The target was a DUF2846 domain-containing protein from the Bacteroidota/Chlorobiota group.

Target sequence: MFFKRISFVFSILFFITACSKPKHNFYVHNKGPITIDSLHIFFGDENYLIEDIQPQMSKSLRIYRLGGHKLALQPDTGKTMYLTNVLEPSFKGTLKLIITKEQIVSSSIFPN

Starting minibinder sequence: GRYLIVFVDPNGEVEVGAVDDGDENDPDEIVIPFPDDVTPEELAIIYDRIKDAAKEYLKQNPGFDGSYLSKRKLKSYLKKELKEVLKELAQ

Predicted starting complex, target first:
Amino acid sequence: MFFKRISFVFSILFFITACSKPKHNFYVHNKGPITIDSLHIFFGDENYLIEDIQPQMSKSLRIYRLGGHKLALQPDTGKTMYLTNVLEPSFKGTLKLIITKEQIVSSSIFPN
Amino acid sequence: GRYLIVFVDPNGEVEVGAVDDGDENDPDEIVIPFPDDVTPEELAIIYDRIKDAAKEYLKQNPGFDGSYLSKRKLKSYLKKELKEVLKELAQ
């Protein structure tokens, strides 16, 4: 009885101390002259929201399983923009997009 | 605050940007804090200068392998370049 309680407590402490902040693997940079007040990011059945992307600034987030699906971006006042290349389902690196409200200007891939 | 983020791939390609939620202590990234009162025009100048400096560093230091130590050396070099660029912009 007593050893089982101690083992349970150590297991809980181990899980708590093993938690870490997820590394951001998706960056978007606003090259345009106008602040992007909101940016919807569609990836498979998931969607994300990034706000207040000022000119020449970037925002980042973690997209779990960043690969295997089409990626689309929709700024608050613009049309939906599509990344033409689909990353491999096993992709584990970082994707950086350079955008304006009207287009995806470029994309770059940085492996782990 | 504002943080400069520098991306380097194994082929020596470099990208530079800035975020407002960077972690300058991240062991896996090159993150450098800088003033948040810099204009978008000045940001573009900073990005070009830091990108060029990183590319030149990589040419002069072929031993760069993307390891923690090599990134720290590059980060230290880029911090010095950033100070010079900010000094020039402030005149």
């Amino acid at each position: 009885m007593f050893f089982k309680r101690i083992s349970f407590v150590f297991s809980i402490l181990f899980f708590i101390t093993a938690c870490s902040k997820p590394k951001h693997n998706f960056y978007v940079h606003n090259k345009g002259p106008i602040t992007i007040d909101s940016l919807h990011i569609f990836f498979g059945d998931e969607n994300y929201l990034i706000e207040d992307i000022q000119p020449q600034m970037s925002k980042s987030l973690r997209i779990y399983r960043l690969g295997g699906h089409k990626l689309a971006l929709q700024p608050d006042t613009g049309k939906t923009m599509y990344l033409t290349n689909v990353l491999e389902p096993s992709f584990k690196g970082t994707l950086k997009l350079i955008i304006t409200k009207e287009q995806i200007v470029s994309s770059s891939i940085f492996p782990n | 605050g504002r943080y400069l983020i520098v991306f380097v791939d194994p082929n020596g390609e470099v990208e530079v940007g800035a975020v407002d939620d960077g972690d300058e202590n991240d062991p896996d990234e090159i993150v450098i804090p800088f003033p948040d009162d810099v204009t978008p025009e000045e940001l573009a100048i900073i990005y070009d200068r830091i990108k060029d400096a990183a590319k030149e560093y990589l040419k002069q230091n072929p031993g760069f392998d993307g390891s923690y130590l090599s990134k720290r050396k590059l980060k230290s070099y880029l911090k010095k370049e950033l100070k010079e660029v900010l000094k020039e912009l402030a005149q």

All structures and binding effects described here were predicted computationally, and none was measured.

## Variant 1

V19D/P40L was predicted to bind far more weakly than the starting design, the initial incumbent. Binder Val19, in strand 2, had rested against target Tyr27 and Ser58, and Pro40, in helix 1, against target Gln56. The variant could not be placed reliably on the target. Burying a charge beside Tyr27 may have been costly, but the edits were not separated.

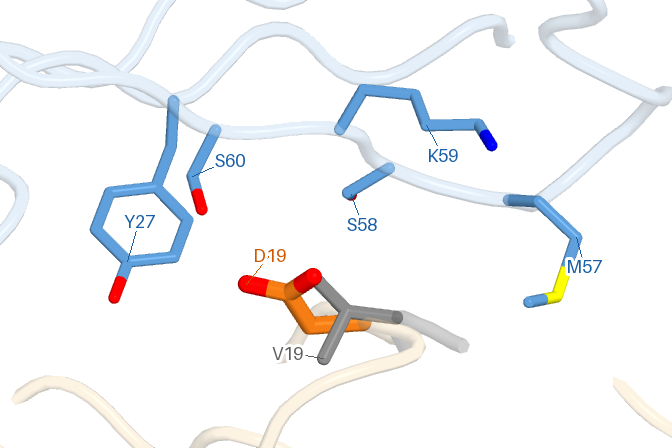
V19D superposed on the incumbent's pose near Tyr27 and Ser58, with the old side chain gray, the new one orange and target residues blue. The close-ups each come from a single predicted structure, whose polar contacts are dashed; the text follows the consensus of the predictions, so the two can differ.

## Variant 2

D9Y/L43G scored far below the incumbent in silico. Binder Asp9, in strand 1, had contacted target Phe110, and Leu43, in helix 1, had contacted target Gln56. No dependable binding mode emerged. Glycine removes side-chain packing and tends to weaken helices, though the bulky tyrosine could also have contributed.

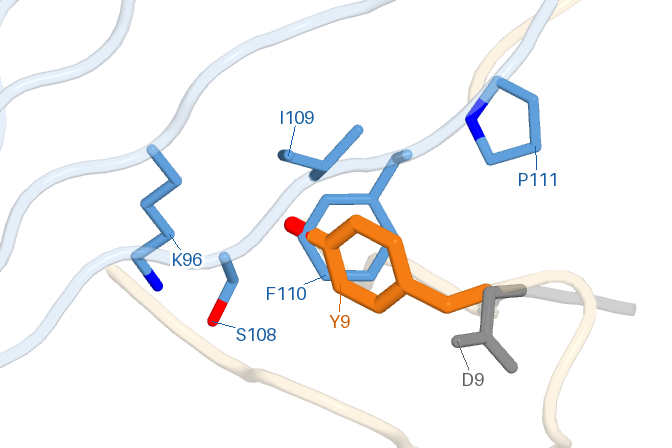
D9Y superposed on the incumbent's pose near target Phe110 and Pro111.

## Variant 3

With A18V/P40E, predicted affinity fell. Binder Ala18, in strand 2, had lain against target Met57 and shared a backbone hydrogen bond with Ser58. The new pose was uncertain, so crowding of this strand pairing by valine could not be distinguished from the effect of replacing Pro40 with an acid.

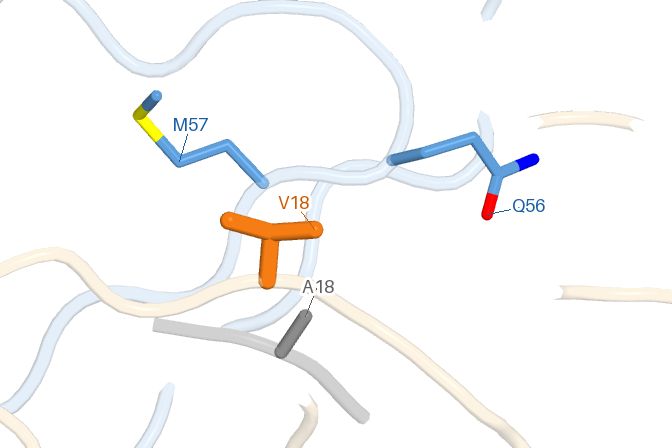
A18V with target Gln56 and Met57.

## Variant 4

L43S alone was predicted to destabilize the complex, and it left the binder's position unresolved. A small polar side chain probably could not replace the nonpolar surface that leucine had presented to target Gln56.

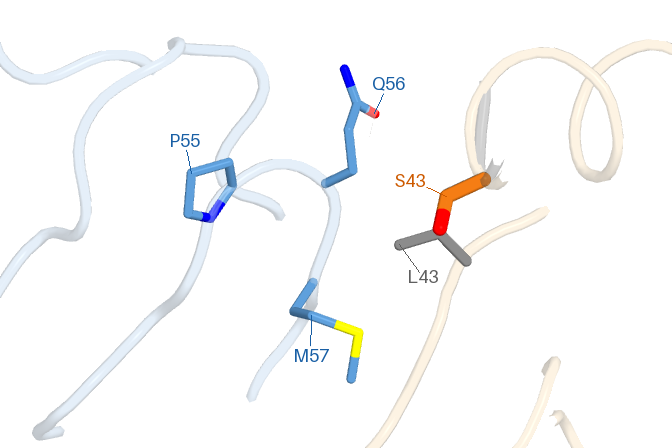
L43S superposed on the incumbent's pose near target Pro55, Gln56 and Met57.

## Variant 5

R2M/F7W underperformed the incumbent in silico. Binder Arg2, in a loop, had touched target Met57, while Phe7, in strand 1, had met target Tyr27, Lys96 and Phe110. The variant had no well-defined pose. Tryptophan may have been too large for that site, although the loss of arginine was an equally open explanation.

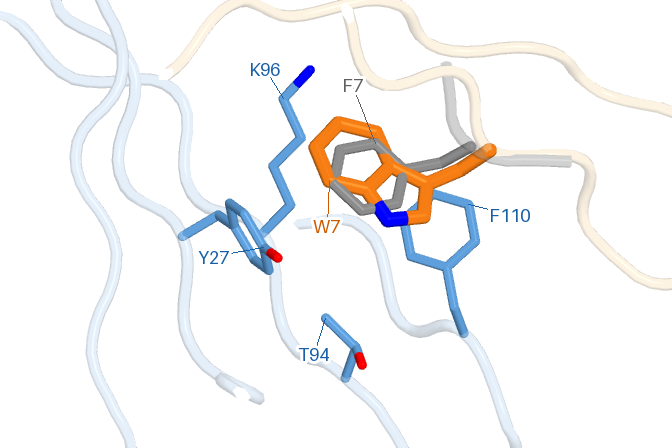
F7W with target Tyr27, Lys96 and Phe110.

## Variant 6

G17S was predicted to bind more tightly and became the incumbent. Gly17, in binder strand 2, had only grazed target Ser58 and Lys96. Serine formed a hydrogen bond with Lys96, and binder Ile5 gained contact with target Tyr27. The gain plausibly reflected both the added hydroxyl and a less flexible strand.

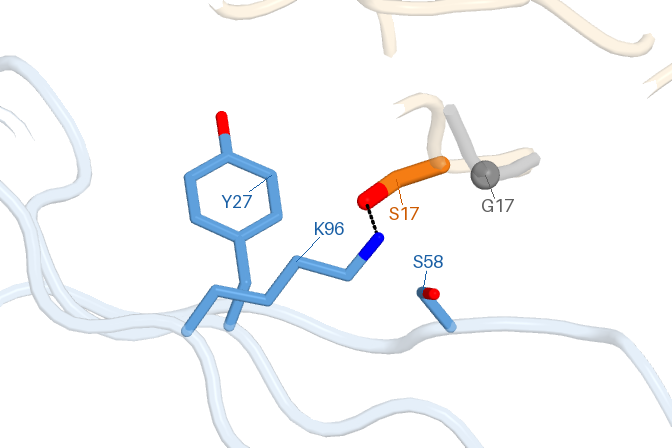
G17S with target Tyr27, Ser58 and Lys96.

## Variant 7

Predicted affinity dropped sharply with A18W/D20W. Binder Asp20, in the loop after strand 2, had formed a salt bridge with target Lys59, and Ala18 had paired with target Ser58. No credible complex was obtained. The two large rings may have obstructed the strand pairing, and tryptophan could not supply the lost charge.

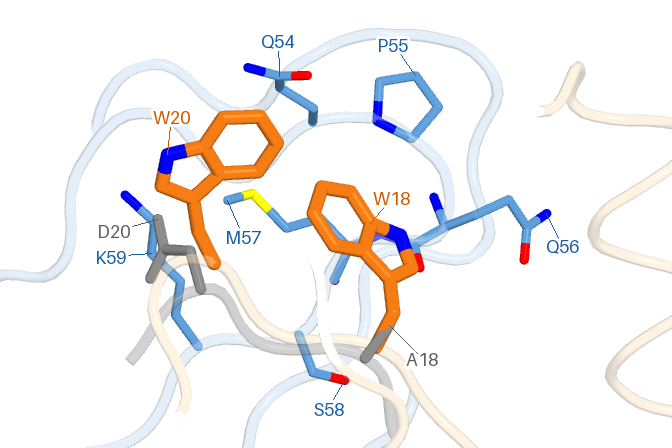
A18W/D20W with target residues Gln54 through Lys59.

## Variant 8

D20V/L43I was predicted to bind much more weakly. In the incumbent, binder Asp20 had paired with target Lys59, and Leu43 had reached target Gln56 and Met57. The variant lacked a reliable pose. Either an uncharged loop residue or the altered shape at position 43 could have been responsible.

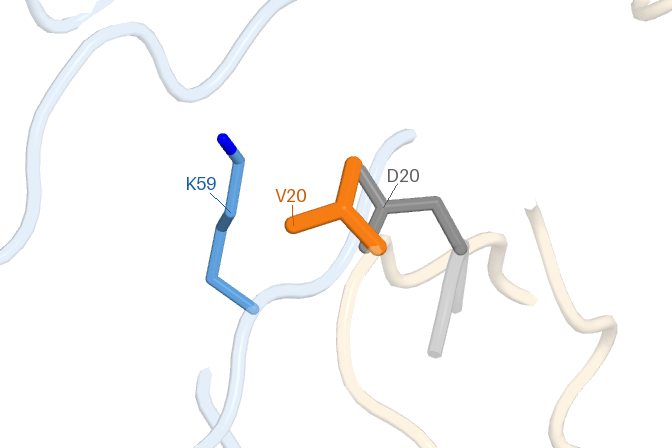
D20V with target Lys59.

## Variant 9

V16Y/P40I fell far below the incumbent in silico. Binder Val16, in strand 2, had hydrogen-bonded to target Lys96 through its backbone, and Pro40 had nestled against target Pro55 and Gln56. The placement became uncertain. Tyrosine retains the same backbone groups, so any harm from it was presumably indirect.

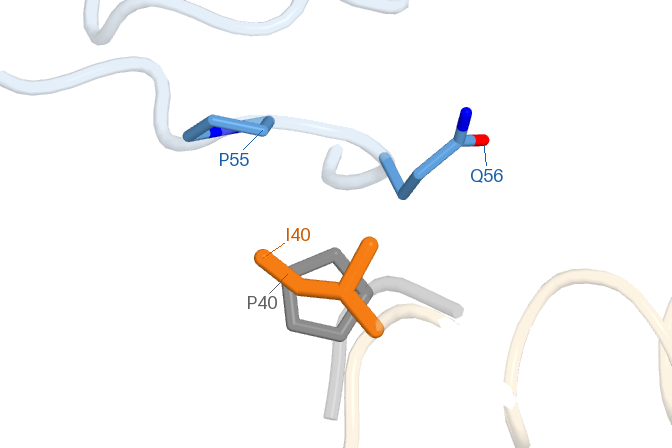
P40I with target Pro55 and Gln56.

## Variant 10

F7L left predicted affinity essentially unchanged and was not retained. Binder Phe7 had contacted target Tyr27 and Phe110, whereas leucine reached only Phe110. An aromatic ring therefore appeared dispensable here when another hydrophobic side chain took its place.

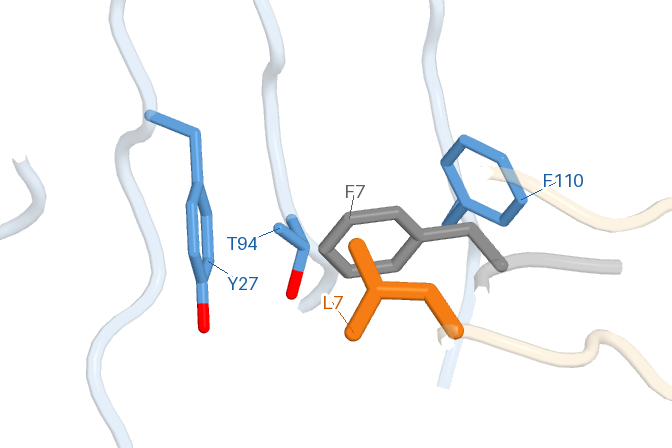
F7L with target Tyr27, Thr94 and Phe110.

## Variant 11

S17G/P40L was predicted to destabilize the complex severely. The edits removed the binder hydroxyl at target Lys96 and the proline beside target Pro55 and Gln56, and no trustworthy pose remained. The loss exceeded the earlier gain from G17S, suggesting that Leu40 carried a cost of its own.

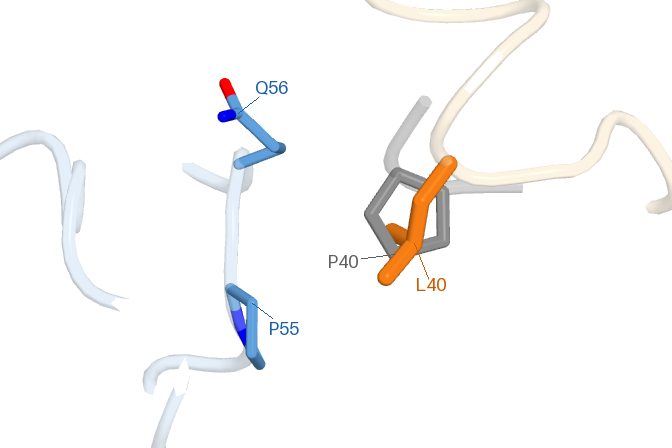
P40L with target Pro55 and Gln56.

## Variant 12

D20E/L43V was predicted to bind far more tightly and became the incumbent. Binder Glu20 lost the salt bridge to target Lys59 and only brushed Met57, while Val43 kept contact with target Gln56 but not Met57.

Elsewhere, binder Ala18 gained another hydrogen bond to target Ser58, Ala44 met Gln56, and Tyr47 hydrogen-bonded to Lys96. Ser17 gave up its bond to Lys96, and Pro40 largely lost contact with Pro55 and Gln56. The shorter valine may have let the helix settle differently, but this comparison could not apportion credit.

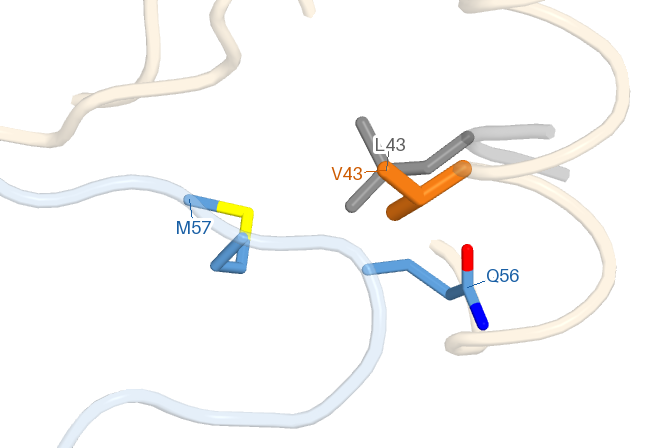
L43V with target Gln56 and Met57.

## Variant 13

The reversion V43L lowered predicted affinity. Leucine again reached target Met57 as well as Gln56, and the earlier contacts of binder Ser17 and Pro40 returned. The new interactions of Ala18, Ala44 and Tyr47 disappeared. Because Glu20 was unchanged, this isolated a benefit of Val43 and tied the rearrangement to that position.

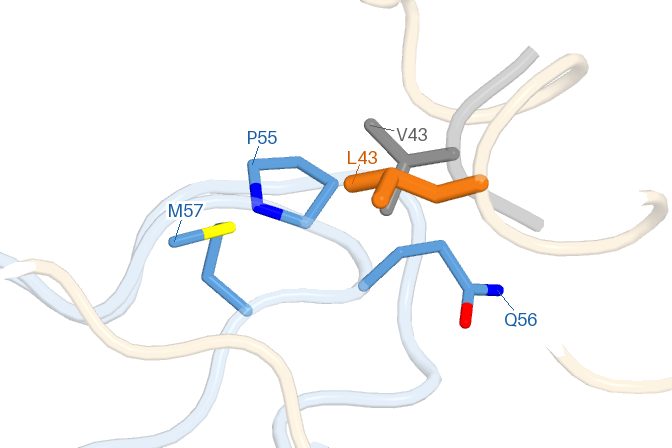
V43L with target Pro55, Gln56 and Met57.

## Variant 14

Q60E scored level with the incumbent in silico and was not carried forward. Neither glutamine nor glutamate at this position in binder helix 1 contacted the target consistently, which probably explained why the added charge mattered little.

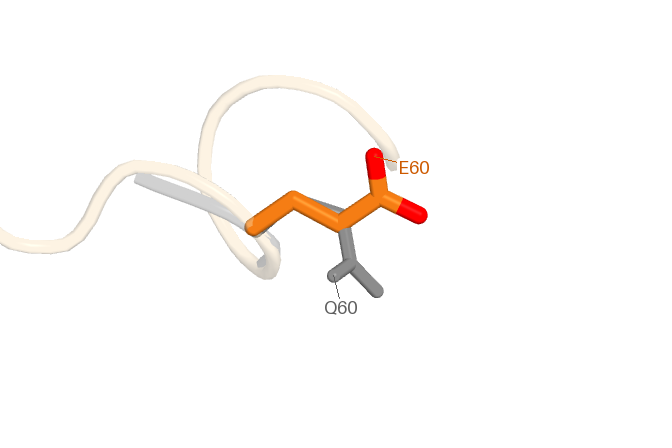
Q60E, with no target residue near enough to be drawn.

## Variant 15

V43Y was predicted to bind far more weakly. Binder Val43 had sat against target Gln56, but with tyrosine no convincing pose was found. Together with the leucine and serine results, this suggested a site suited to a compact nonpolar side chain.

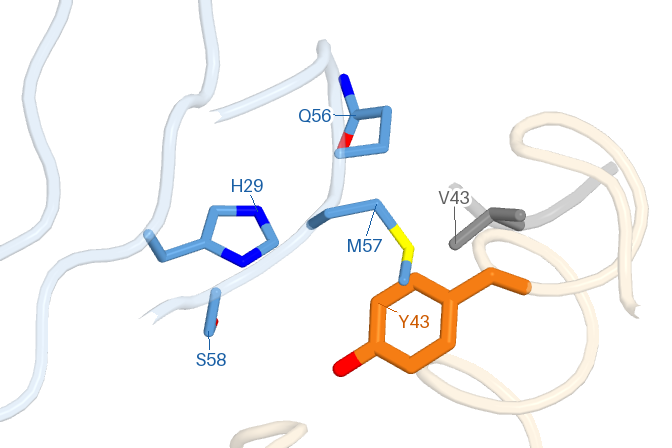
V43Y with target His29, Gln56, Met57 and Ser58.

## Variant 16

E13Q/V43L underperformed in silico. In binder strand 2, Gln13 made fuller contact with target Phe110 than Glu13 had, and Leu43 still touched target Gln56. The Ala18, Ala44 and Tyr47 interactions seen with valine were again lost. Ser17 bonded to target Lys96, and Tyr47 to the Gln56 backbone. The resemblance to variant 13 pointed to leucine as the likely cause.

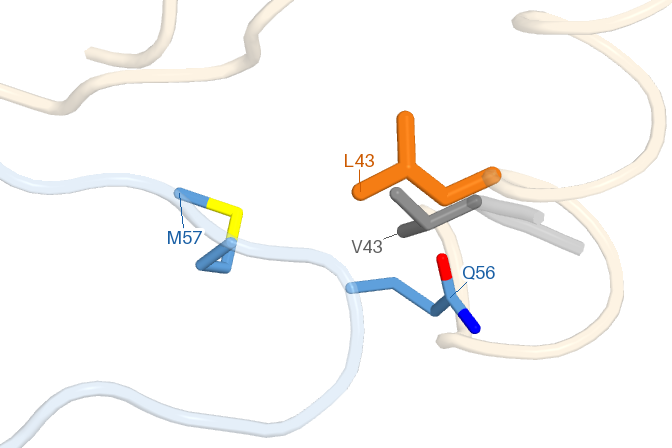
V43L with target Gln56 and Met57.

## Variant 17

F7M had no clear effect on predicted affinity, so Phe7 stayed. Methionine preserved the contacts with target Tyr27 and Phe110 and added Lys96. Binder Glu15 gained packing and a hydrogen bond with target Ser108, while Val19 lost contact with Tyr27. These changes may have offset one another.

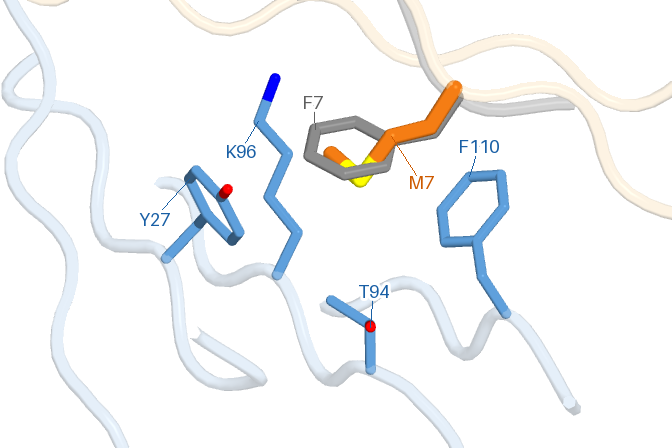
F7M with target Tyr27, Lys96 and Phe110.

## Variant 18

Predicted affinity fell steeply with E15D/P40V. Asp15, in binder strand 2, retained glutamate's salt bridge to target Lys96 and its packing with Lys96 and Phe110. Val40 touched target Pro55, which proline had only skimmed. Binder Ser17 regained its bond to Lys96, and Ala18 lost its additional bond to target Ser58. These modest changes did not explain so large a loss.

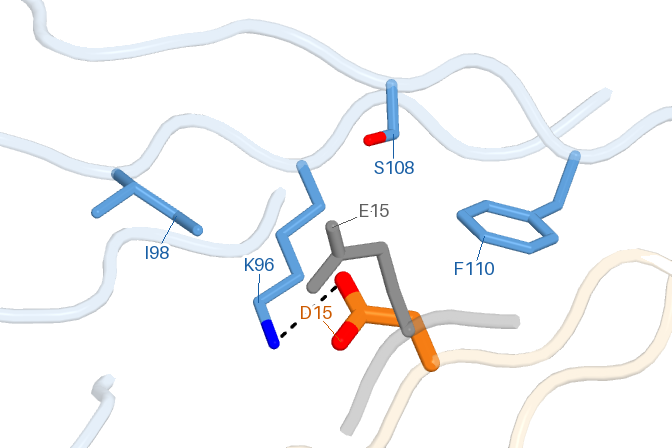
E15D with target Lys96, Ser108 and Phe110.

## Variant 19

V19A/I45E scored far below the incumbent in silico and could not be positioned with confidence. Binder Val19 had covered target Tyr27 and Ser58, whereas Ile45, in helix 1, had made no consistent target contact. Alanine may have left a gap at the interface, or glutamate may have disturbed the binder's own fold.

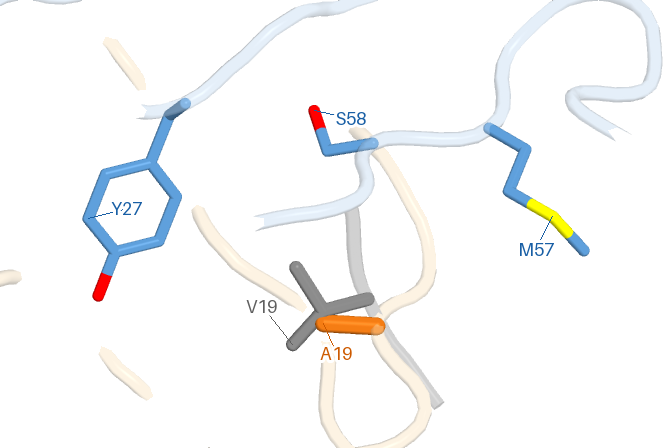
V19A with target Tyr27, Met57 and Ser58.

## Final design and target preferences

The best design was variant 12, carrying G17S/D20E/L43V. It was predicted to bind far more tightly than the starting design, with a confidently modelled interface.

Final sequence: GRYLIVFVDPNGEVEVSAVEDGDENDPDEIVIPFPDDVTPEEVAIIYDRIKDAAKEYLKQNPGFDGSYLSKRKLKSYLKKELKEVLKELAQ

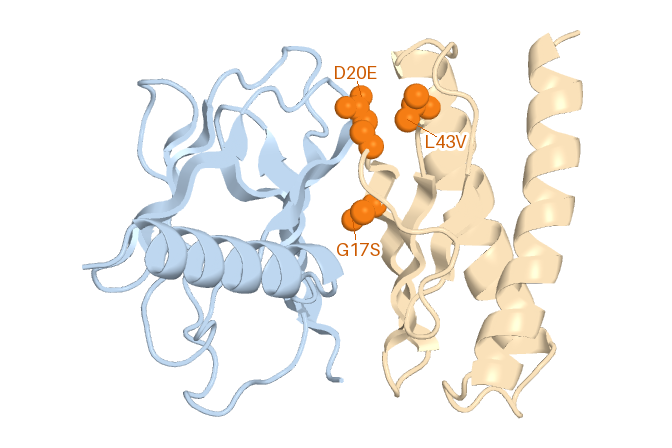
The final complex, with the target pale blue, the binder pale orange and the side chains that differ from the start as orange spheres.

The predictions favored a binder strand paired with target Ser58 through Ala18, with Ile5, Phe7, Ser17 and Val19 covering target Tyr27. Serine was preferred to glycine at position 17, even though its bond to Lys96 did not persist. Position 7, which also faced target Phe110, accepted phenylalanine, leucine or methionine. Target Lys96 was engaged by the Glu15 carboxylate, the Val16 backbone and Tyr47.

Against target Gln56, the predictions favored compact nonpolar residues, Val43 alongside Ala44. Leucine and especially tyrosine were worse than valine at position 43, and serine was worse than leucine. The salt bridge to target Lys59 was dispensable, although both designs with a hydrophobic residue at position 20 fared poorly. Replacing Pro40 or Val19, or enlarging Ala18, always accompanied weaker predicted binding. Those edits were only tested in pairs, so the case for avoiding them remained provisional.